Q: What is the target, and where does the binder sit?

A: It is an acyl-CoA thioesterase from the Bacteroidota/Chlorobiota group, possibly just one domain. An 88-residue minibinder lies along its C-terminal helices and reaches a neighbouring strand and loop. All structures and binding outcomes here are computed predictions, not measurements.

Q: The target sequence is MNELVLPNDTNTLGNLMGGRLLHFMDVAAGISAMRHSNRTCVTASVDNVDFRSAIKLGEVVLIEAVVNRAFTTSMEVEIDVWAEDTTTGTRRKCNRAFFTFVAVDQSGRPIPVVQLEPETDEERERYEAAERRRELRLILSGRLSLSDADNLRDHLAEVAADG

The starting binder is MSEEFKKLFIKLFLQMDKEEVVAIMKYGGEETKPYWEKYAEATSQEERKKVLEEYFDWLEKNKDLNNPEWKSIFASIMEIAKERKKKQ

Computed backbone of the complex, before any changes:
Amino acid sequence: MNELVLPNDTNTLGNLMGGRLLHFMDVAAGISAMRHSNRTCVTASVDNVDFRSAIKLGEVVLIEAVVNRAFTTSMEVEIDVWAEDTTTGTRRKCNRAFFTFVAVDQSGRPIPVVQLEPETDEERERYEAAERRRELRLILSGRLSLSDADNLRDHLAEVAADG
Amino acid sequence: MSEEFKKLFIKLFLQMDKEEVVAIMKYGGEETKPYWEKYAEATSQEERKKVLEEYFDWLEKNKDLNNPEWKSIFASIMEIAKERKKKQ
Repeated sequence: MNELVLPNDTNTLGNLMGGRLLHFMDVAAGISAMRHSNRTCVTASVDNVDFRSAIKLGEVVLIEAVVNRAFTTSMEVEIDVWAEDTTTGTRRKCNRAFFTFVAVDQSGRPIPVVQLEPETDEERERYEAAERRRELRLILSGRLSLSDADNLRDHLAEVAADG
Repeated sequence: MSEEFKKLFIKLFLQMDKEEVVAIMKYGGEETKPYWEKYAEATSQEERKKVLEEYFDWLEKNKDLNNPEWKSIFASIMEIAKERKKKQ
């Protein structure tokens, strides 16, 4: 997804507005989720994009979205955001975010998502990291017991062994 | 949570991308803003480690992480780690 930053997209400092960037990210991630699931998808959770790396008027916003993992009715979509200076062709990484989408039926009820089968080493790493992130955020918020977090416990053993 | 277990979590977080850690912290709600803001602004691993120490200290005081199984789970993790080192 490539978007030219126009005057109506910017604040008074010439920076792309955070709400506008969030919209671009949500659209790109939602398309990726719908292509994977062949279902209507709704955004269940979103990083509130509070930009530290300003994207300027006249730059191109590049948004890459990929489904890392399907759970029962939800998907993690990873979004990478780049800014390109069209006069030099240089790019800089601006943000990396993780959205959760839920597949729903016409009445808005969650429905099962086809499982993702990772084929490359990179896809397998994203696939495993998605579960690790899910377990970490649930454990640290008190919503999941560490005894039920098999992926995280296994990874913690790897971290401990590597020291 | 024991100091050893806290150090293991900090070691894990320091191996992750900055954006991953910020996203995990933000899931905890507005109360986590001081920590993920400092983490996002940190420019060195030492600064990041210090922020994580403050974050985990805050978690211990403000979240119910007193799972009675944490000691046995940590011991199990360390046994698995020892077995993996023997295979290397």

Each round changes the incumbent, the best design so far. In round 1, binder F5 touches target L146, F13 touches L136 and L140, D17 pairs with R96, and M78 meets A160. Are F5G, F13Y, D17E and M78L likely to reinforce the interaction?

A: No, they likely undermine it badly, leaving no reliable pose. Removing one ring and adding a hydroxyl to another may spoil packing against the target's leucines.

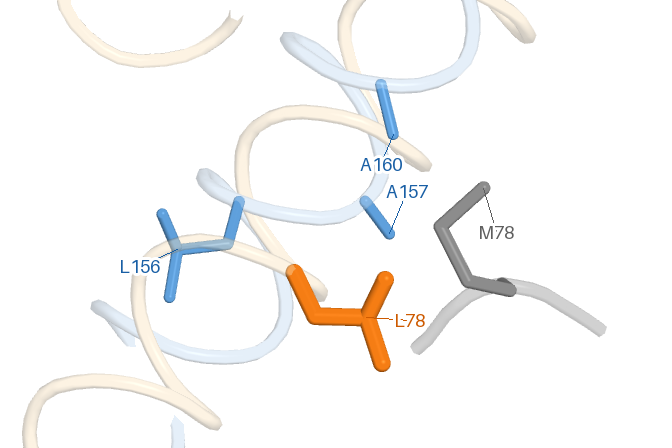
M78L overlaid near target L156, A157 and A160, with the old side chain gray, the new orange and the target blue. The close-ups each come from a single predicted structure, whose polar contacts are dashed; the text goes by what most predictions agree on, which may be fewer bonds.

Q: Binder Y27 lies against target R137, L138 and S141 and hydrogen-bonds to R143, while R84 forms salt bridges with D154 and E158. Say what Y27F and R84E do.

A: They loosen the predicted interaction greatly, and the pose becomes uncertain. Phenylalanine lacks the hydroxyl, and glutamate probably repels the two acids.

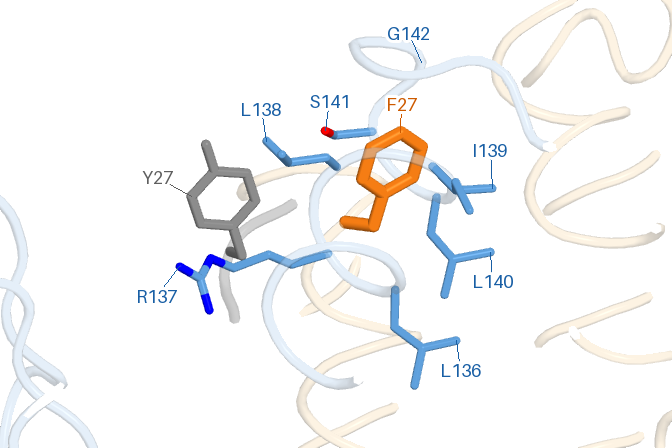
Y27F overlaid near target R137, L138 and S141.

Q: What are E19Q, Y27N, E37R and L65V likely to do? Binder E19 touches target R96, Y27 is as before, E37 has no lasting contact, and L65 grazes I139 and L140.

A: Likely diminish binding. Q19 adds target N48, but N27 keeps only R137, and binder R84 loses its bridge to E158. Losing the tyrosine's broad contact is a plausible cause.

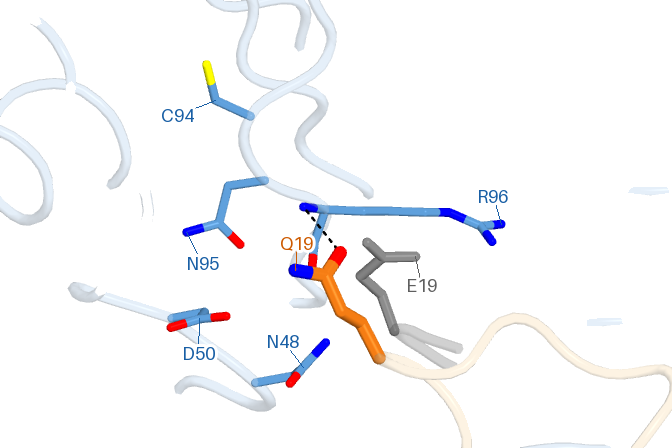
E19Q beside target N48 and R96.

Q: Binder K11 hydrogen-bonds to the backbone of target V159, and E20 touches F98 and pairs with R133. True or false: K11G and E20Y would boost affinity.

A: False; predicted affinity drops steeply, with no dependable placement. Both polar links are forfeited, and glycine may weaken the first helix.

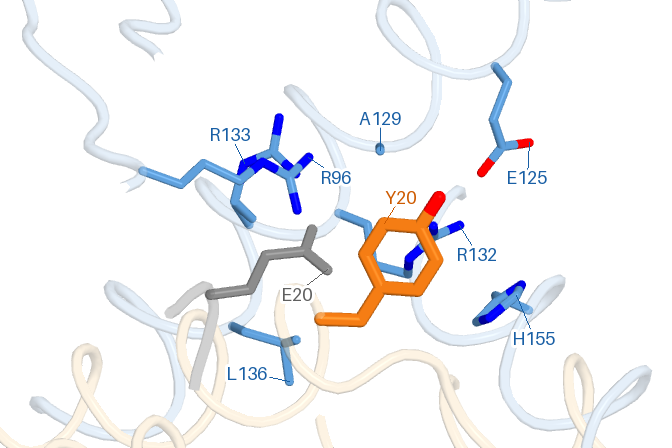
E20Y overlaid near target R96, R133 and L136.

Q: Binder K26 brushes target N48, and A81 nestles against A157, A160 and A161. Would K26R and A81L hurt binding?

A: Yes, they are predicted to hurt severely, and no convincing pose emerges. Leucine may be too bulky where the helices approach so closely.

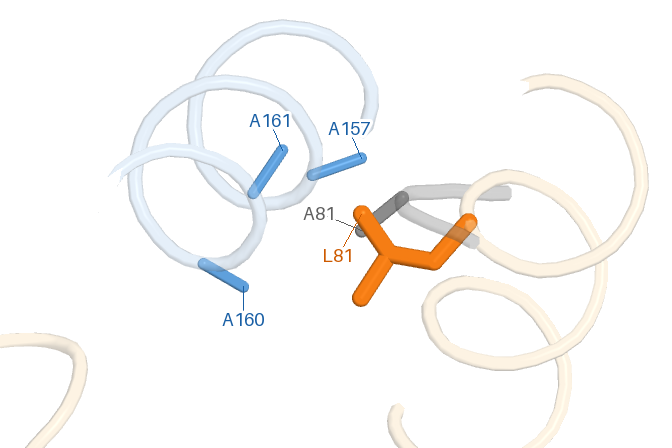
A81L beside target A157, A160 and A161.

Q: Binder Q15 touches target V159, and I73 touches L146, S147 and R153. After Q15E and I73L, does binding go down?

A: Yes, predicted binding falls sharply and the placement is unclear. The contacts don't explain why such modest changes cost so much.

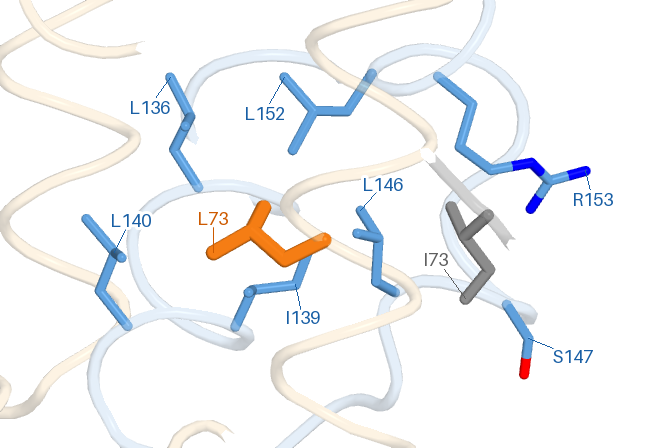
I73L overlaid near target L146, S147 and R153.

Q: Are E41R, E69L, I77F and R84A likely to reinforce the interaction? Binder E41 and E69 skim target R52 and S147 respectively, I77 rests on L156 and A157, and R84 bridges the two acids.

A: No, they likely undermine it heavily, leaving the pose unresolved. Alanine cannot form salt bridges, and phenylalanine may crowd the helix contact.

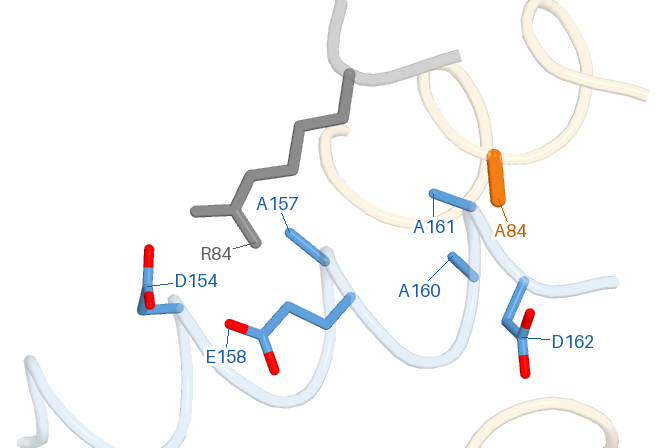
R84A overlaid near target D154 and E158.

Q: Say what F9H, L59K, K63A and R84M do. Binder F9 lies on target L136 and L156, L59 and K63 graze L140, and R84 holds its bridges.

A: The modelled interaction loosens drastically, without a credible pose. Polar groups near leucines and the missing charge at 84 could each contribute.

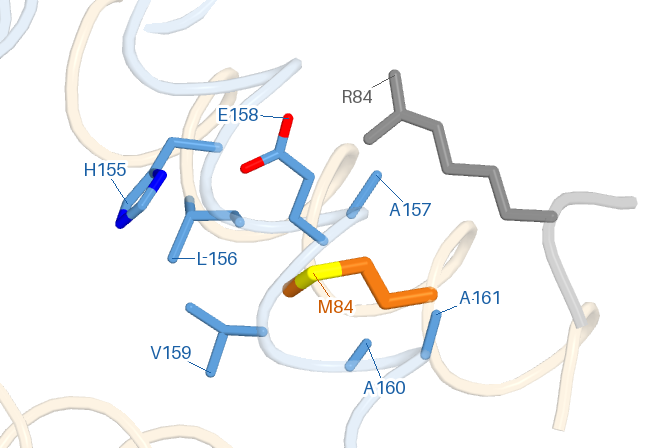
R84M overlaid near target A157, E158 and A161.

Q: Binder E19 meets target R96, E20 pairs with R133, and I77 and A81 face the helix around A157. What are E19F, E20Y, I77V and A81E likely to do?

A: Likely diminish binding greatly; the binder finds no settled position. Two acids leave an arginine-rich patch while another enters a snug nonpolar spot, probably a poor exchange.

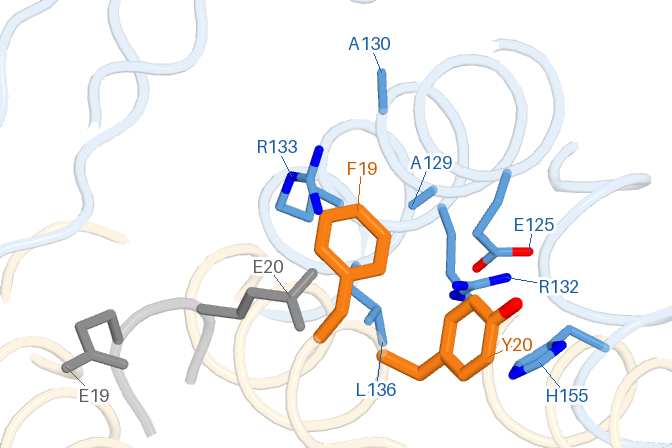
E20Y and E19F overlaid near target R132 and R133.

Q: Binder L8 touches target L156, V159 and A160, F9 touches L136 and L156, E19 meets R96, and K63 skims L140. True or false: L8R, F9W, E19N and K63I would boost affinity.

A: False; expected affinity plunges, and the pose is doubtful. Arginine's charge and tryptophan's bulk may both disturb the hydrophobic centre.

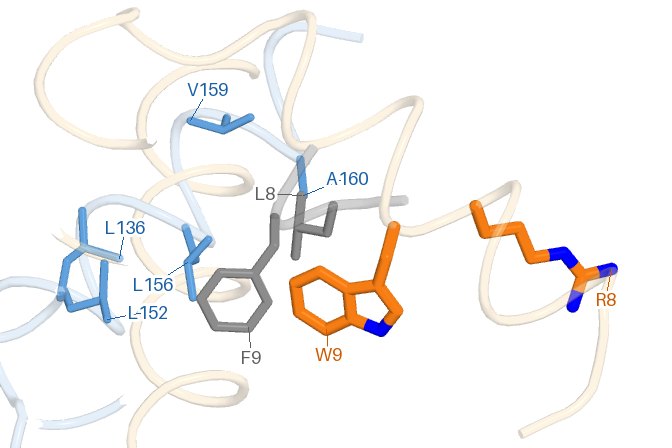
L8R and F9W overlaid near target L136, L156 and V159.

Q: Binder L12 spans target L136, L156 and V159, and A81 faces three alanines. Would L12I and A81R hurt?

A: Yes, badly, by prediction, with no trustworthy pose. Crowding at 81 fits again, though isoleucine's different branching could also matter.

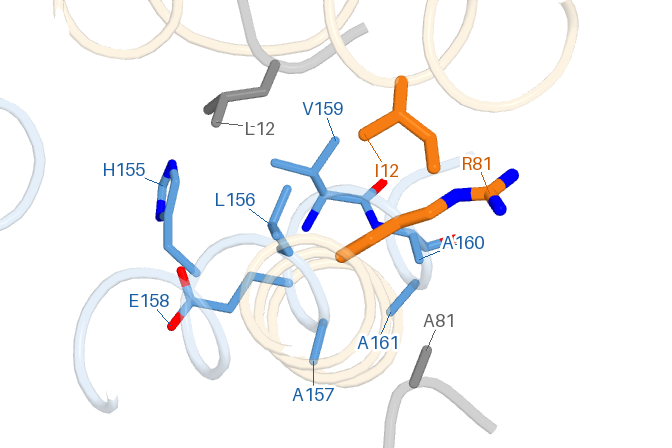
L12I and A81R overlaid near target L156, V159 and A161.

Q: Binder F5 touches target L146, and K85 touches A161. After F5L and K85Y, does binding go down?

A: Yes, computed binding goes far down, and the placement is uncertain. These peripheral contacts offer no clear explanation.

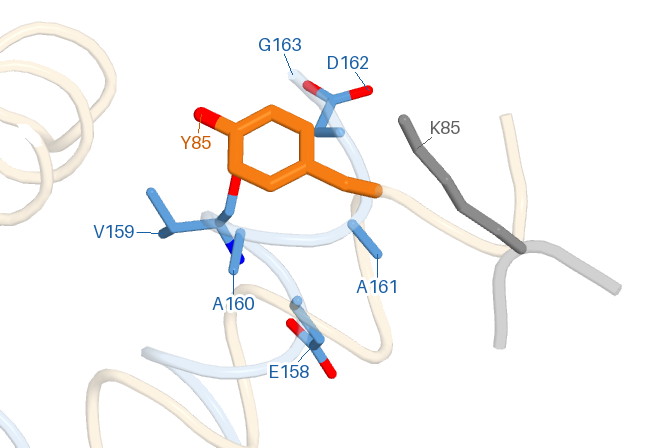
K85Y overlaid near target A161 and D162.

Q: Are L12F, I24A, E69P and A81E likely to reinforce the interaction? Binder L12 spans target L136, L156 and V159, I24 meets R133, L136 and R137, E69 grazes S147, and A81 faces the alanines.

A: No, they likely undermine it severely, and no firm pose results. Alanine may leave a gap while the larger residues crowd. The starting design remains the incumbent.

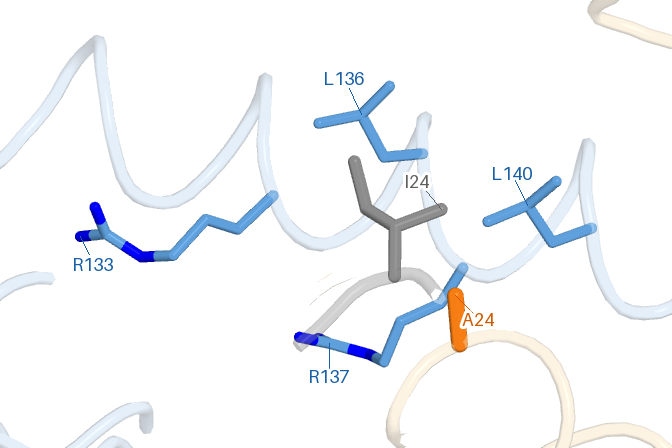
I24A beside target R133, L136 and R137.

Q: Binder A23 touches target D47, and R84 bonds to D154 and E158. Say what A23S and R84K do.

A: They tighten the predicted interaction, and both carry forward into a new incumbent. S23 hydrogen-bonds to D47 and R137. K84 lies along A157, E158 and A161, still positive but without the bridges. The new hydroxyl may explain the gain, though neither change is tested alone.

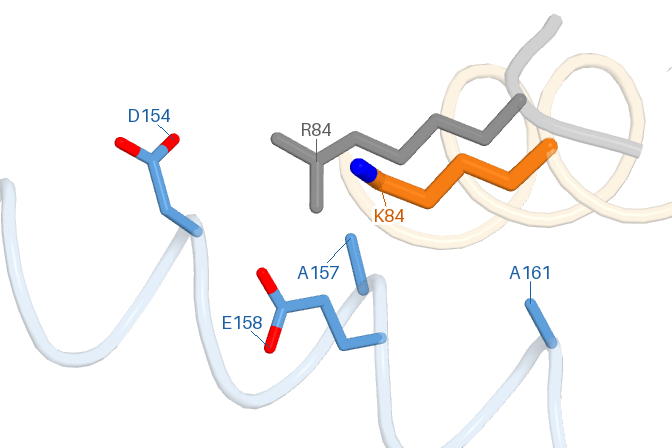
R84K beside target D154, A157, E158 and A161.

Q: In this incumbent, binder F5 touches target L146, E19 pairs with R52 and touches R96, and K26 and W36 meet N48. What are F5M, E19D, K26E and W36Y likely to do?

A: Likely enhance binding, and all four are kept. M5 only grazes L146 and L156, and D19 retains just R96. E26 hydrogen-bonds to the N48 backbone despite sitting near acidic D47, Y36 rests on F51, and binder K84 gains a bridge to E158. A better fit against the loop may outweigh contacts lost elsewhere.

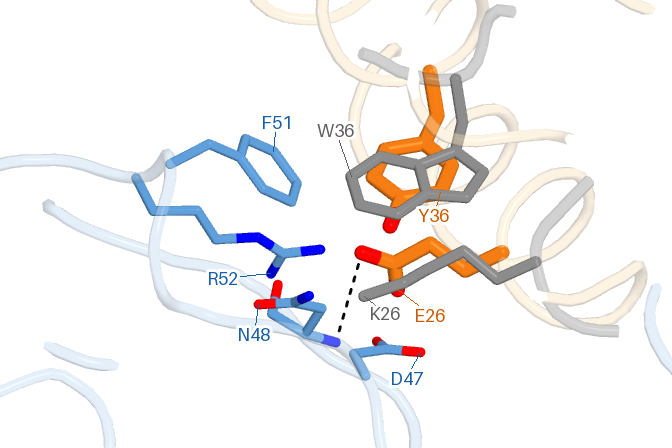
K26E and W36Y beside target D47, N48 and F51.

Q: Binder D19 touches target R96, E26 meets D47 and N48, N67 skims S145 to S147, and I73 touches L146. True or false: D19E, E26N, N67Q and I73L would boost affinity.

A: False; predicted affinity stays about level, so the incumbent stands. E19 adds F51, N26 bonds to the V46 backbone, Q67 bonds to L144, S145 and L146, and L73 adds S147. Binder N66 and W70 lose contacts, perhaps offsetting this. I73L appears tolerable here, casting some suspicion on Q15E in round 6.

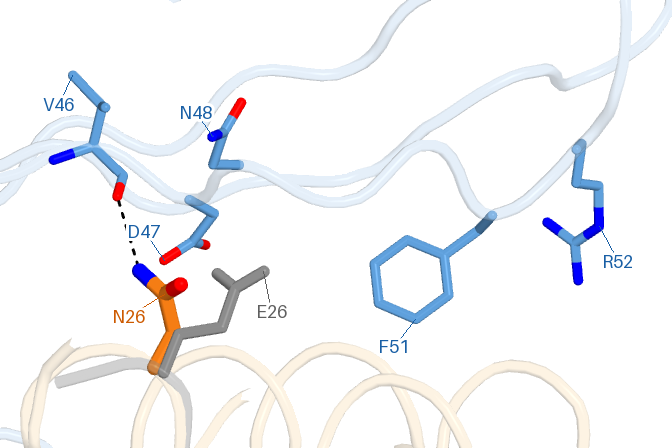
E26N beside target V46, D47 and N48.

Q: Binder V22 and Y36 touch target F51, E26 bonds to N48, and L59 grazes L140. Would V22T, E26L, Y36F and L59F hurt?

A: Yes, they are predicted to hurt greatly. F59 reaches L140, but T22 and F36 leave F51, with F36 shifting to N48. L26 touches N48 without the hydrogen bond, and binder Y27 loses S141 and R143. A weakened hold on the loop is a plausible cause.

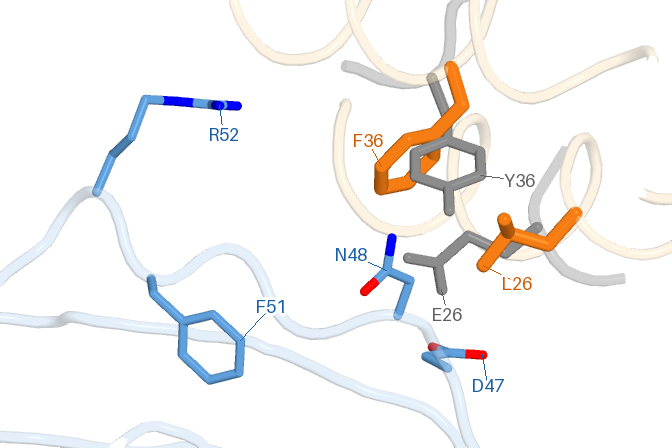
E26L and Y36F beside target N48 and F51.

Q: Which design is best overall?

A: The round 15 design, carrying F5M, E19D, A23S, K26E, W36Y and R84K. Its predicted binding is far better than the start's, with a confidently modelled interface.

Its sequence is MSEEMKKLFIKLFLQMDKDEVVSIMEYGGEETKPYYEKYAEATSQEERKKVLEEYFDWLEKNKDLNNPEWKSIFASIMEIAKEKKKKQ

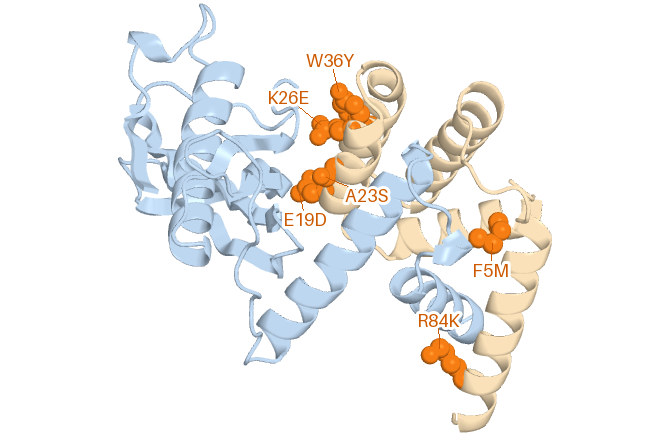
The final complex, with the target pale blue, the binder pale orange and changed side chains as orange spheres.

Q: What does this target want from a binder?

A: Since changes come in groups, single-position preferences are inferences. The predictions favor hydrophobic binder residues L8, F9, L12, F13, I24 and I77 over target L136, L140, L156 and V159, with a small alanine at 81.

Around that core, they favor acids at binder 17 and 20 for target R96 and R133, serine at 23 for D47 and R137, tyrosine at 27 for R143, and a positive residue at 84 for D154 and E158. At the loop, they favor a polar residue at binder 26, with V22 and Y36 against target F51.

They argue against enlarging 81, removing the positive charge at 84, replacing Y27, or putting charge into the hydrophobic centre.